# A Nanobody Against a Winged Helix-Turn-Helix Regulator: Substitutions and Their Modelled Effects

The target is a winged helix-turn-helix transcriptional regulator from a Geodermatophilaceae bacterium, possibly a single domain of it. Proteins of this family typically bind DNA and control transcription.

Target sequence: MRRPIGWWLKHLDGLLDLGFEATLGVQDVSRRQWQILNGLSEGTPPSELLASLTVFEESGGVHEALASLVERGWLHSGHRMDRNIGTAPADASDAPPIDATGTSRGETSETPLVELTNEGRRQHARIAEEIRAMRTSVTEGLSADDYRAVVTGLARMAENLERRLARSSR

The binder is a nanobody of 115 residues, a single antibody domain whose three variable loops (CDR1, CDR2 and CDR3) usually do most of the recognition.

Starting binder sequence: QVQLVESGGGLVQAGGSLRLSCAASGFIDNIEYMAWYRQAPGKEREWVAAILYRSGLTKYADSVKGRFTISRDNAKNTVYLQMNSLKPEDTAVYYCYVPGSNLYWGQGTQVTVSA

The two are predicted to dock like this:
Amino acid sequence: MRRPIGWWLKHLDGLLDLGFEATLGVQDVSRRQWQILNGLSEGTPPSELLASLTVFEESGGVHEALASLVERGWLHSGHRMDRNIGTAPADASDAPPIDATGTSRGETSETPLVELTNEGRRQHARIAEEIRAMRTSVTEGLSADDYRAVVTGLARMAENLERRLARSSR
Amino acid sequence: QVQLVESGGGLVQAGGSLRLSCAASGFIDNIEYMAWYRQAPGKEREWVAAILYRSGLTKYADSVKGRFTISRDNAKNTVYLQMNSLKPEDTAVYYCYVPGSNLYWGQGTQVTVSA
Repeated sequence: MRRPIGWWLKHLDGLLDLGFEATLGVQDVSRRQWQILNGLSEGTPPSELLASLTVFEESGGVHEALASLVERGWLHSGHRMDRNIGTAPADASDAPPIDATGTSRGETSETPLVELTNEGRRQHARIAEEIRAMRTSVTEGLSADDYRAVVTGLARMAENLERRLARSSR
Repeated sequence: QVQLVESGGGLVQAGGSLRLSCAASGFIDNIEYMAWYRQAPGKEREWVAAILYRSGLTKYADSVKGRFTISRDNAKNTVYLQMNSLKPEDTAVYYCYVPGSNLYWGQGTQVTVSA
């Protein structure tokens, strides 16, 4: 029995979410943990990365993910995240003494100083391959032309409906 | 592989309007939200506006609230930024950002607002 397009759209959308979450779950990695690992691996500055993940932040999720990655040894974290202040293991180059006021303006906006460890890089690469394998399985049996036709068809249908709905809301 | 391409930037007088668009190509799964960022010369990139993928809930930086409107077209993987009442301080390179299973940034489009 043939199912209508709307059933397939809802079903596939849900399965895509579940597939990604399941892949991360098998790796014992949350979505936020993955986004942090991937952003750092691609060279996104830490302050910019973390700010981008808190636009719609529910309380504490990004901070918990960061702490977990540090605890696992996948990230190094700077002391208080911002200049090796006060407790610098800096042997010499002597991080400038921090003022507790955090003059984030000029130079100290990098409150979290985080970077990938060698283990973090290895784990990122391993998990990236698992995600790639999952992603490849979604399009198994589809040619590039088939995939393009699906996307183009969906776009056309959405445009048609949007135009109809715009006329109805006059 | 996914590419984000912004367009619609340009030179405009203060008080004018521009509409930016950002088109995504390829398969993007697990999109959380779509957003616009901007970077003025010598400054850090800053968030401007965002729209949640599923609910359509929007948020704006205070500096643009009431003047800018973000919207999206899921069927085309496209996000828009309508910028009205532009000011010289809005001059920047504007970047599209889509956090999904990976984090995607566009190449940027220049917006210049003359006094």

Both chains are numbered sequentially from their first residue, so the nanobody numbers follow no antibody scheme. Every structure and every outcome described here is computed; none has been measured.

The starting design has a conventional framework and a short CDR3. How it sits on the target is unclear, because modelling gives no dependable placement and therefore no contacts worth interpreting. This design is the first template. Each mutant below carries one or two substitutions in the binder and is compared with the template of the moment, which it replaces only if it is predicted to bind better.

## 1. F27I and S101A

F27I trims an aromatic side chain in CDR1 to a branched aliphatic one, and S101A removes a hydroxyl group in CDR3. What Phe27 and Ser101 touch in the template cannot be said, since its placement is unreliable.

Following F27I and S101A, the binder–target complex shows impaired predicted binding, and the template stays as it was. The mutant has no trustworthy placement either, so contacts cannot explain the result.

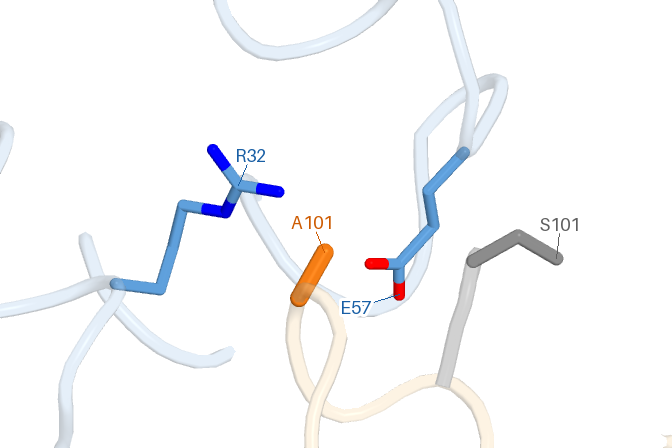
S101A in close-up, with the old side chain in gray, the new one in orange and the target's Arg32 and Glu57 in blue. The close-ups each come from a single predicted structure, whose polar contacts are dashed; only those that persist from model to model count as bonds in the text.

## 2. S101R and L103M

Both substitutions fall in CDR3. S101R replaces a small polar side chain with a long, positively charged one; L103M exchanges one hydrophobic side chain for a more flexible one. The template's contacts at both positions remain unknown.

The S101R and L103M mutant is probably looser than the template, by the model's estimate, and is not carried forward. Its placement is again too uncertain to supply a reason.

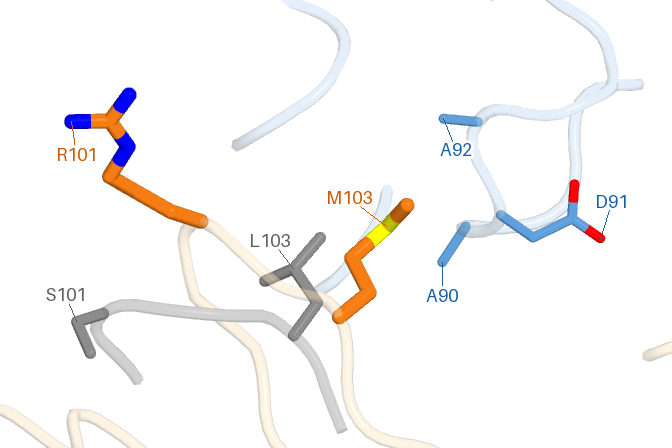
S101R and L103M in close-up, with the target's Ala90, Asp91 and Ala92 drawn.

## 3. L52R and P99N

L52R puts a long, charged side chain in CDR2 where a hydrophobic one stood. P99N replaces a rigid proline in CDR3 with a polar asparagine. Neither old residue has a contact that can be relied on.

The thing to know about L52R and P99N is that together they are predicted to strengthen the interaction with the target by a large margin. The mutant becomes the new template, now with a readable interface: the binder's Arg52 lies against the target's Phe56, and its Asn99 hydrogen-bonds to the target's Gln35. Asparagine's polar side chain offers hydrogen bonding that proline's cannot, which may help, but the pair was not separated.

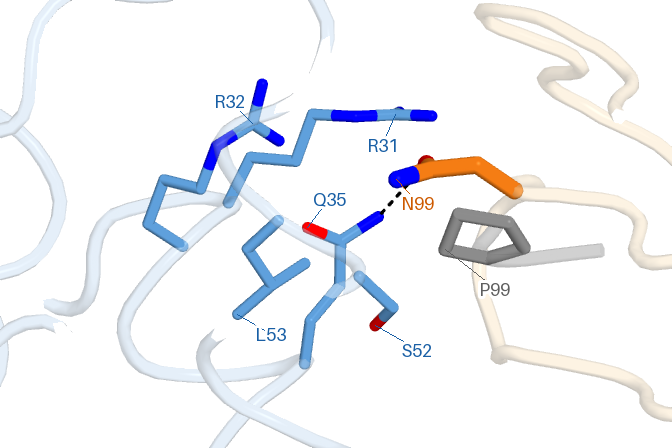
P99N in close-up, with the target's Arg31, Arg32, Gln35, Ser52 and Leu53 drawn.

## 4. N30G and S101Y

In the template, the side chain of the binder's Asn30 (CDR1) hydrogen-bonds to the target's Asp17 and rests on Phe20, while its backbone hydrogen-bonds to Arg31. Ser101 (CDR3) touches the target's Phe20 and hydrogen-bonds to Arg135. N30G strips away the first side chain; S101Y greatly enlarges the second.

Following N30G and S101Y, the complex shows improved predicted binding, and the mutant becomes the template. Gly30 keeps its backbone hydrogen bond to Arg31. Tyr101 spreads over the target's Phe20, Glu21, Leu24 and Arg31 and hydrogen-bonds to Glu21. The broad aromatic surface of tyrosine plausibly outweighs what Asn30 gave up, though the two effects are not isolated. Nearby, the binder's Asp29 now touches Phe20 but also sits close to Asp17, another acid.

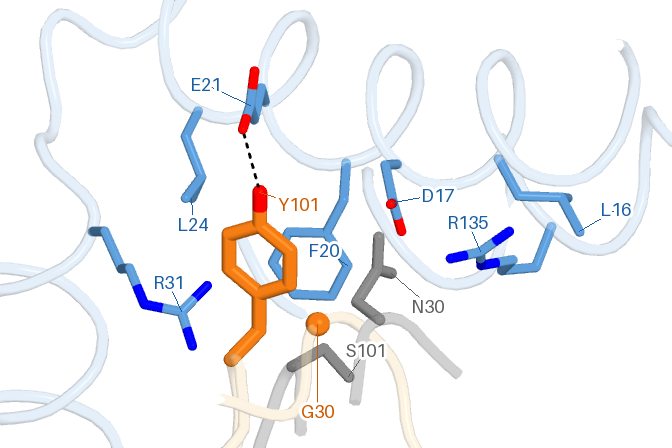
N30G and S101Y in close-up, with the target's Leu16, Asp17, Phe20, Glu21, Leu24, Arg31 and Arg135 drawn.

## 5. D29Y

The binder's Asp29, in CDR1, has mixed surroundings: a salt bridge with the target's Arg135, contact with Phe20, and the like charge of Asp17 close by. D29Y exchanges the acid for a large, neutral aromatic side chain.

The D29Y mutant is probably tighter than the template, according to the prediction, and takes its place. Tyr29 lies against the target's Leu16, Phe20 and Arg135. Losing the salt bridge is apparently affordable, perhaps because the repulsion from Asp17 goes with it and the ring adds contact surface. The binder's Phe27 also reaches Leu16, and Asn99 gains a hydrogen bond to Arg31, while Tyr101 loses its hydrogen bond to Glu21.

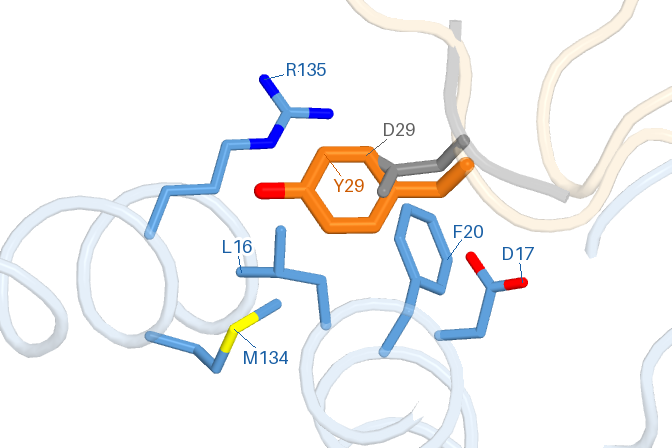
D29Y in close-up, with the target's Leu16, Asp17, Phe20, Met134 and Arg135 drawn.

## 6. F27I and R52I

Phe27 in the binder's CDR1 now rests on the target's Leu16, and Arg52 in CDR2 lies along Phe56. Both become isoleucine here.

The thing to know about F27I and R52I is that together they are predicted to weaken the interaction with the target; the template is kept. Ile52 still touches Phe56, but Ile27 makes no lasting contact, and the binder's Tyr29 loses its hold on Phe20. Isoleucine's smaller side chain may simply reach less than phenylalanine's, although the share owed to each substitution is unknown.

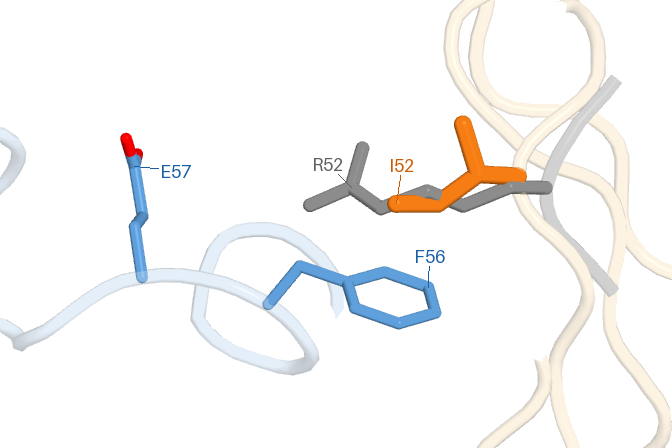
R52I in close-up, with the target's Phe56 and Glu57 drawn.

## 7. G30S and Y101W

The backbone of the binder's Gly30 hydrogen-bonds to the target's Asp17 and Arg31, and Tyr101 covers Phe20, Glu21, Leu24 and Arg31. G30S adds a small hydroxyl-bearing side chain; Y101W installs a bulkier aromatic.

Following G30S and Y101W, the complex shows impaired predicted binding, and the template stands. Trp101 touches the same four target residues as tyrosine did. Ser30 adds a side-chain hydrogen bond to Arg31 but loses the backbone one to Asp17. Elsewhere, the binder's Phe27 leaves Leu16 and Asn99 drops its bond to Arg31. These losses may account for the result, with extra bulk a possible cause.

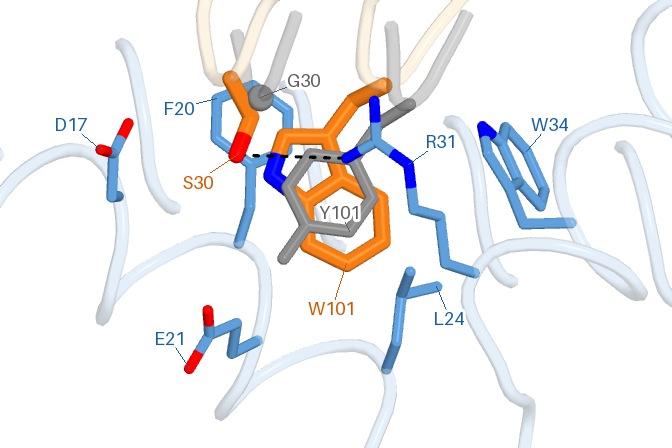
G30S and Y101W in close-up, with the target's Asp17, Phe20, Glu21, Leu24, Arg31 and Trp34 drawn.

## 8. A50T and N102L

The binder's Ala50, in CDR2, touches the target's Phe56. Asn102, in CDR3, hydrogen-bonds to Trp34 and Asn38. A50T adds a little bulk and a hydroxyl, whereas N102L turns a polar side chain hydrophobic.

The A50T and N102L mutant is probably much looser than the template, on the model's reckoning, and is set aside. Thr50 contacts the target's Val55 as well as Phe56, so that side looks no poorer. Leu102 still meets Trp34 and Asn38, but its hydrocarbon side chain cannot hydrogen-bond to them, which is a likely part of the cost.

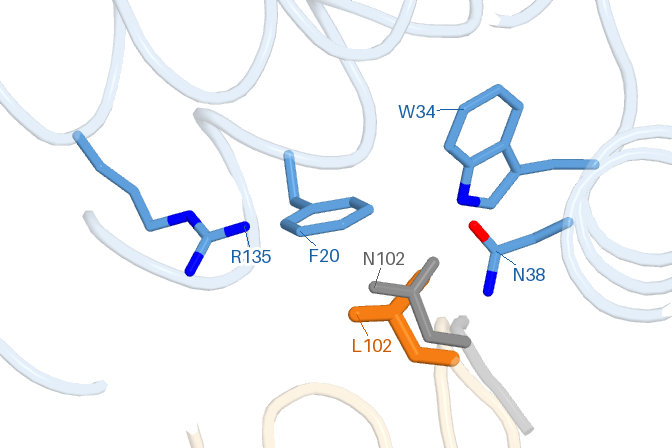
N102L in close-up, with the target's Phe20, Trp34, Asn38 and Arg135 drawn.

## 9. E32K and Y101I

Glu32, in the binder's CDR1, forms salt bridges with the target's Arg31 and Arg32, despite having the acidic Glu57 close by. Tyr101 keeps its broad contact with Phe20, Glu21, Leu24 and Arg31. E32K reverses a charge, and Y101I replaces the aromatic ring with a smaller aliphatic group.

The thing to know about E32K and Y101I is that the pair is predicted to weaken the interaction with the target severely. The template remains. Lys32 now sits beside Arg31 with the same charge, and Ile101 retains only Phe20. Repulsion where there was attraction is a natural explanation, but the shrunken contact at 101 may matter as much.

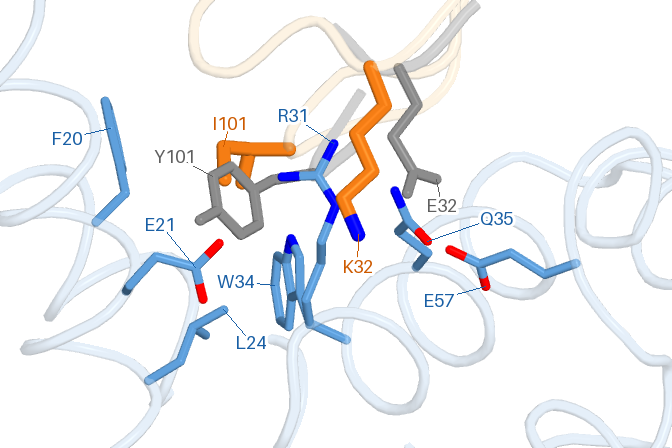
E32K and Y101I in close-up, with the target's Phe20, Glu21, Leu24, Arg31, Trp34, Gln35 and Glu57 drawn.

## 10. N99Y and G100Q

These neighbours in CDR3 both address the target's Arg31 and Gln35: Asn99 through side-chain hydrogen bonds, Gly100 through its backbone. N99Y and G100Q each introduce a larger side chain.

Following N99Y and G100Q, the complex shows badly impaired predicted binding, and the template is retained. The model no longer places the binder dependably, so no new contacts can be described. Added bulk at a spot occupied by asparagine and glycine may be poorly tolerated.

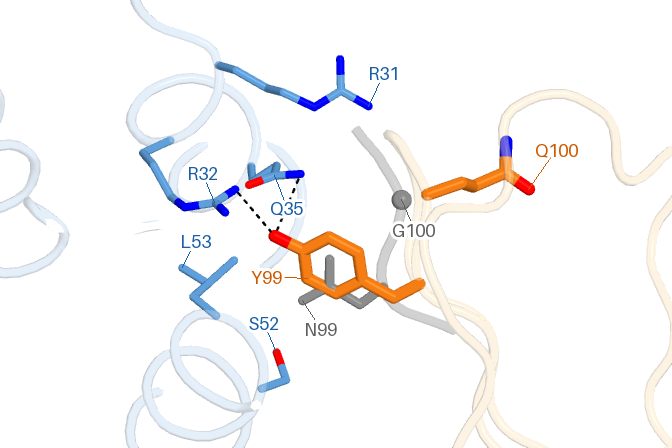
N99Y and G100Q in close-up, with the target's Arg31, Arg32, Gln35, Ser52 and Leu53 drawn.

## 11. G30S and R52I

Gly30 offers backbone hydrogen bonds to the target's Asp17 and Arg31, and the binder's Arg52 rests on Phe56. G30S and R52I now appear together.

The G30S and R52I mutant is probably looser than the template, as far as the model can tell, and does not replace it. Ser30 hydrogen-bonds to Arg31 through both backbone and side chain but no longer to Asp17. Ile52 still meets Phe56, and the binder's Tyr37 and Tyr97 gain contacts with Ser52. On balance, the contacts do not clearly explain the decline.

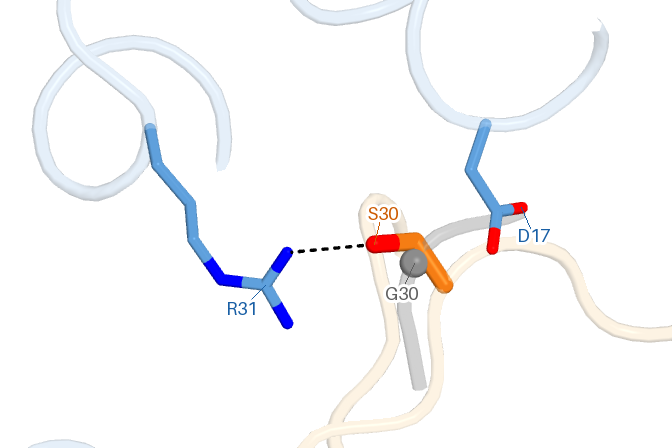
G30S in close-up, with the target's Asp17 and Arg31 drawn.

## 12. N99P and Y101S

Asn99 hydrogen-bonds to the target's Arg31 and Gln35; Tyr101 lies over Phe20, Glu21, Leu24 and Arg31. N99P and Y101S restore the residues that the starting design had at these positions.

The thing to know about N99P and Y101S is that together they are predicted to weaken the interaction with the target by a wide margin, so the template holds. Pro99 makes no durable contact. Ser101 touches Phe20, hydrogen-bonds to Arg135 and uses its backbone to bond to Trp34 and Asn38. These polar gains seem not to repay the lost aromatic surface and the missing Asn99 hydrogen bonds.

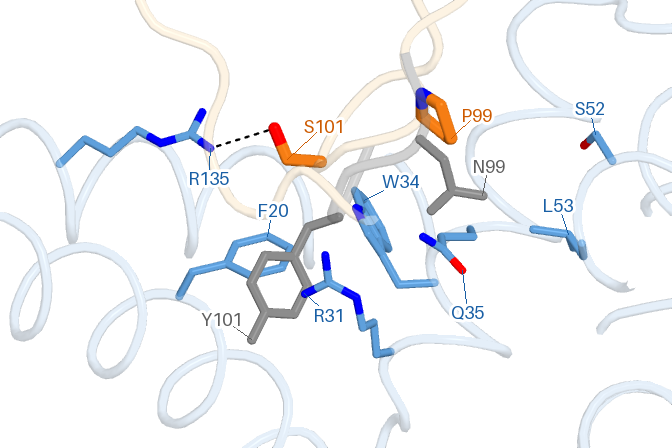
N99P and Y101S in close-up, with the target's Phe20, Arg31, Trp34, Gln35, Ser52, Leu53 and Arg135 drawn.

## 13. N102D and L103P

The binder's Asn102 hydrogen-bonds to the target's Trp34 and Asn38, and Leu103 rests on Gln35 and Leu53. N102D introduces a negative charge; L103P substitutes a compact, rigid residue.

Following N102D and L103P, the complex shows strongly impaired predicted binding, and the template is unchanged. Asp102 keeps both hydrogen bonds and adds a salt bridge with Arg135. Pro103, however, meets Asn38 rather than Gln35 and Leu53. The lost hydrophobic contact with Leu53 is a plausible cost, one that the new salt bridge does not appear to cover.

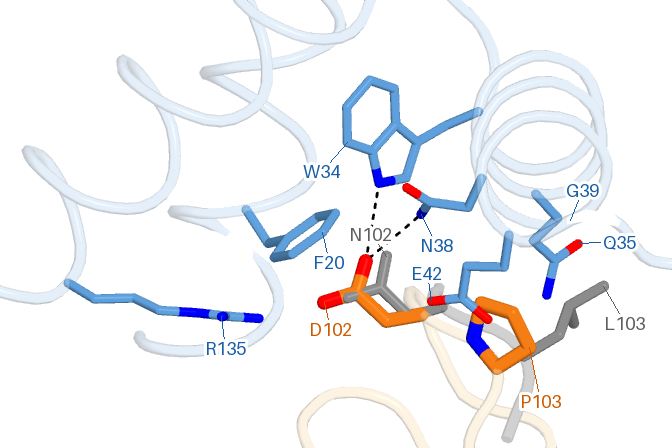
N102D and L103P in close-up, with the target's Phe20, Trp34, Gln35, Asn38, Gly39, Glu42 and Arg135 drawn.

## 14. Y101R

This mutant tests position 101 alone. The template's Tyr101 touches the target's Phe20, Glu21, Leu24 and Arg31; Y101R puts a flexible positive charge there.

The Y101R mutant is probably looser than the template, the prediction suggests, and is not adopted. Arg101 forms a salt bridge with Asp17, hydrogen-bonds to the backbone of Leu16 and still touches Phe20. Yet the binder's Phe27 and Tyr29 both let go of Leu16, and Tyr29 leaves Phe20 too. The attraction of opposite charges seems not to compensate for the lost aromatic contact.

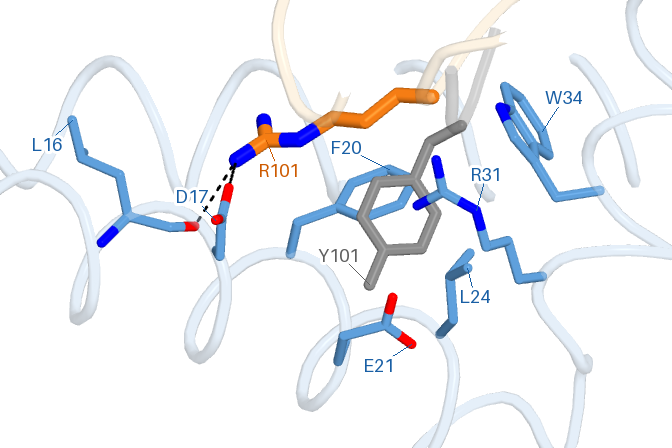
Y101R in close-up, with the target's Leu16, Asp17, Phe20, Glu21, Leu24, Arg31 and Trp34 drawn.

## 15. Y33Q and G100A

The side chain of the binder's Tyr33, in CDR1, hydrogen-bonds to the backbone of the target's Ser52 and lies against Val55 and Phe56. Gly100 makes backbone hydrogen bonds to Arg31 and Gln35. Y33Q removes an aromatic ring, and G100A adds a single methyl group.

The thing to know about Y33Q and G100A is that the two are predicted to weaken the interaction with the target. The template carries on. Gln33 keeps its hydrogen bond and Phe56 but not Val55; Ala100 bonds only to Gln35. The binder's Asn99 also loses Arg31. Less nonpolar surface at 33 may contribute, though the substitutions cannot be told apart.

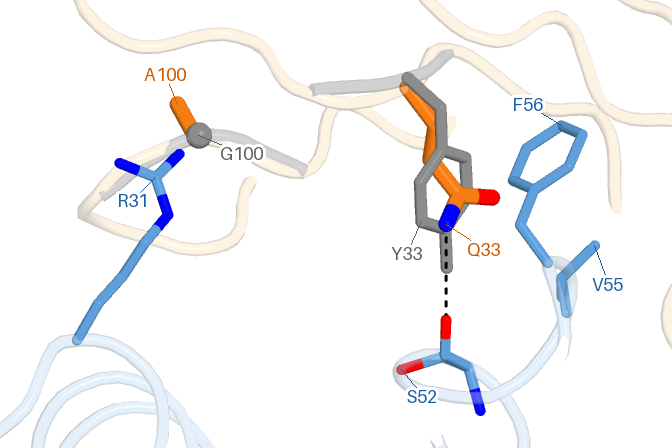
Y33Q and G100A in close-up, with the target's Arg31, Ser52, Val55 and Phe56 drawn.

## 16. L57W and Y101R

Leu57, in the binder's CDR2, rests on the target's Phe56, and Tyr101 keeps its four-residue contact. L57W brings in a much larger aromatic, alongside the Y101R substitution already seen alone.

Following L57W and Y101R, the complex shows impaired predicted binding, and the template survives. Trp57 only grazes Phe56. Arg101 again pairs with Asp17 but also lies near the like-charged Arg135, and the binder's Phe27 and Tyr29 again withdraw from Leu16. Since Y101R alone is also predicted to be harmful, it may explain much of this; the effect of L57W remains unclear.

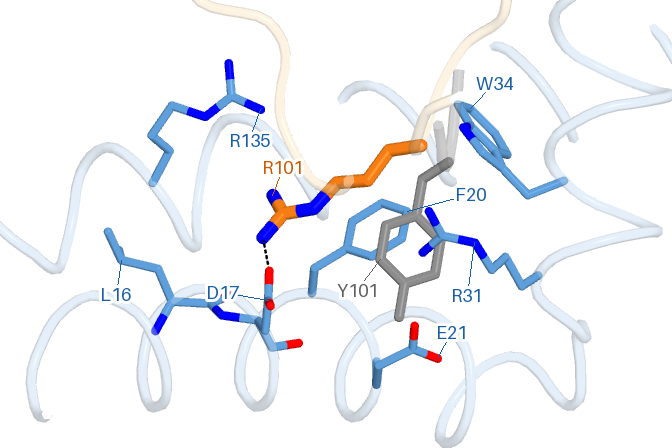
Y101R in close-up, with the target's Leu16, Asp17, Phe20, Glu21, Arg31, Trp34 and Arg135 drawn.

## 17. E32P and L57F

Glu32 holds its salt bridges with the target's Arg31 and Arg32, and Leu57 its contact with Phe56. E32P removes the charge, and L57F swaps an aliphatic side chain for an aromatic one.

The E32P and L57F mutant is probably far looser than the template, in the model's view, and is left behind. Phe57 still meets Phe56. Pro32 touches Arg31 but cannot form a salt bridge, a likely reason for at least part of the loss. Hydrogen bonds from the binder's Asn99 and Gly100 to Arg31, and from Asn102 to Asn38, also vanish.

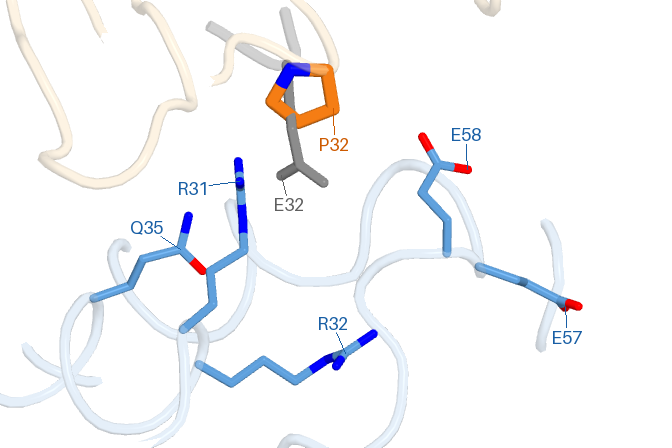
E32P in close-up, with the target's Arg31, Arg32, Gln35, Glu57 and Glu58 drawn.

## 18. G100Y and L103Y

Gly100 hydrogen-bonds through its backbone to the target's Arg31 and Gln35, and the binder's Leu103 sits against Gln35 and Leu53. G100Y and L103Y place two large aromatic side chains in CDR3.

The thing to know about G100Y and L103Y is that together they are predicted to weaken the interaction with the target drastically, leaving the template in place. No reliable placement survives, so there are no new contacts to read. Crowding by the larger side chains is a reasonable suspicion, no more.

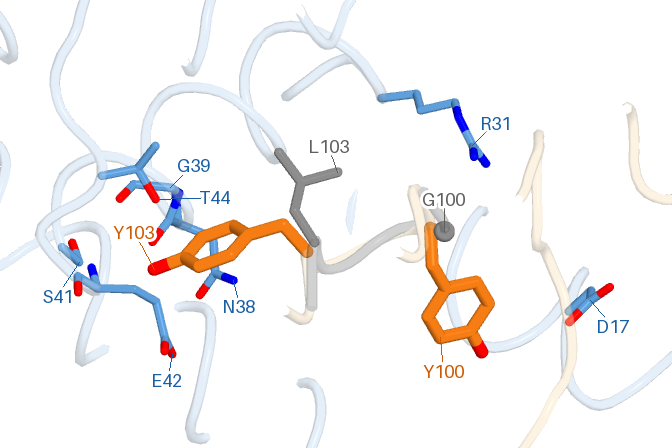
G100Y and L103Y in close-up, with the target's Asp17, Arg31, Asn38, Gly39, Ser41, Glu42 and Thr44 drawn.

## The final design

The best design overall is the template set by D29Y. It differs from the start by D29Y, N30G, L52R, P99N and S101Y, and is predicted to bind far better, with a clearly defined interface.

Final binder sequence: QVQLVESGGGLVQAGGSLRLSCAASGFIYGIEYMAWYRQAPGKEREWVAAIRYRSGLTKYADSVKGRFTISRDNAKNTVYLQMNSLKPEDTAVYYCYVNGYNLYWGQGTQVTVSA

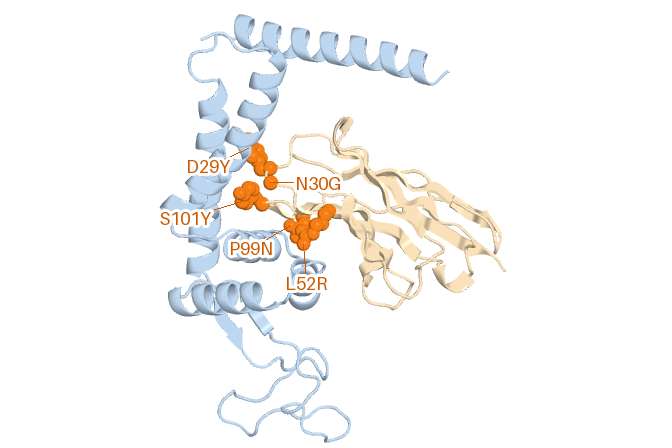
The whole final complex, with the target in pale blue, the binder in pale orange and the side chains that differ from the start as orange spheres.

## What this target wants from a binder

The predictions favor an aromatic cluster from the binder over the target's Leu16, Phe20 and Leu24. Tyrosine at 29 has the clearest support, because D29Y was tried alone. Tyrosine at 101 is also favored: arginine there is predicted to be worse on its own, despite a salt bridge with Asp17, while tryptophan, isoleucine and serine fell short only in company with other substitutions. Phenylalanine suits 27, where isoleucine lost its contact.

Around the target's Arg31 and Arg32, an acid at binder position 32 looks valuable; lysine and proline both coincided with large predicted losses. Asparagine at 99 and 102 supplies hydrogen bonds to Arg31, Gln35, Trp34 and Asn38. Glycine at 100 is best left alone, since every larger residue tried there accompanied a decline, as did serine at 30. Leucine at 103 suits the contact with Gln35 and Leu53.

Toward the target's Val55 and Phe56, the predictions favor keeping Tyr33, Ala50, Arg52 and Leu57, with less certainty. Isoleucine at 52 kept its contact in mutants that still did worse, so contact alone does not show why arginine is preferable.

What to avoid, then, is positive charge facing the arginines, bulk at 99 and 100, and trading aromatic surface near Phe20 for a new polar bond. Most of these lessons come from paired substitutions and remain provisional.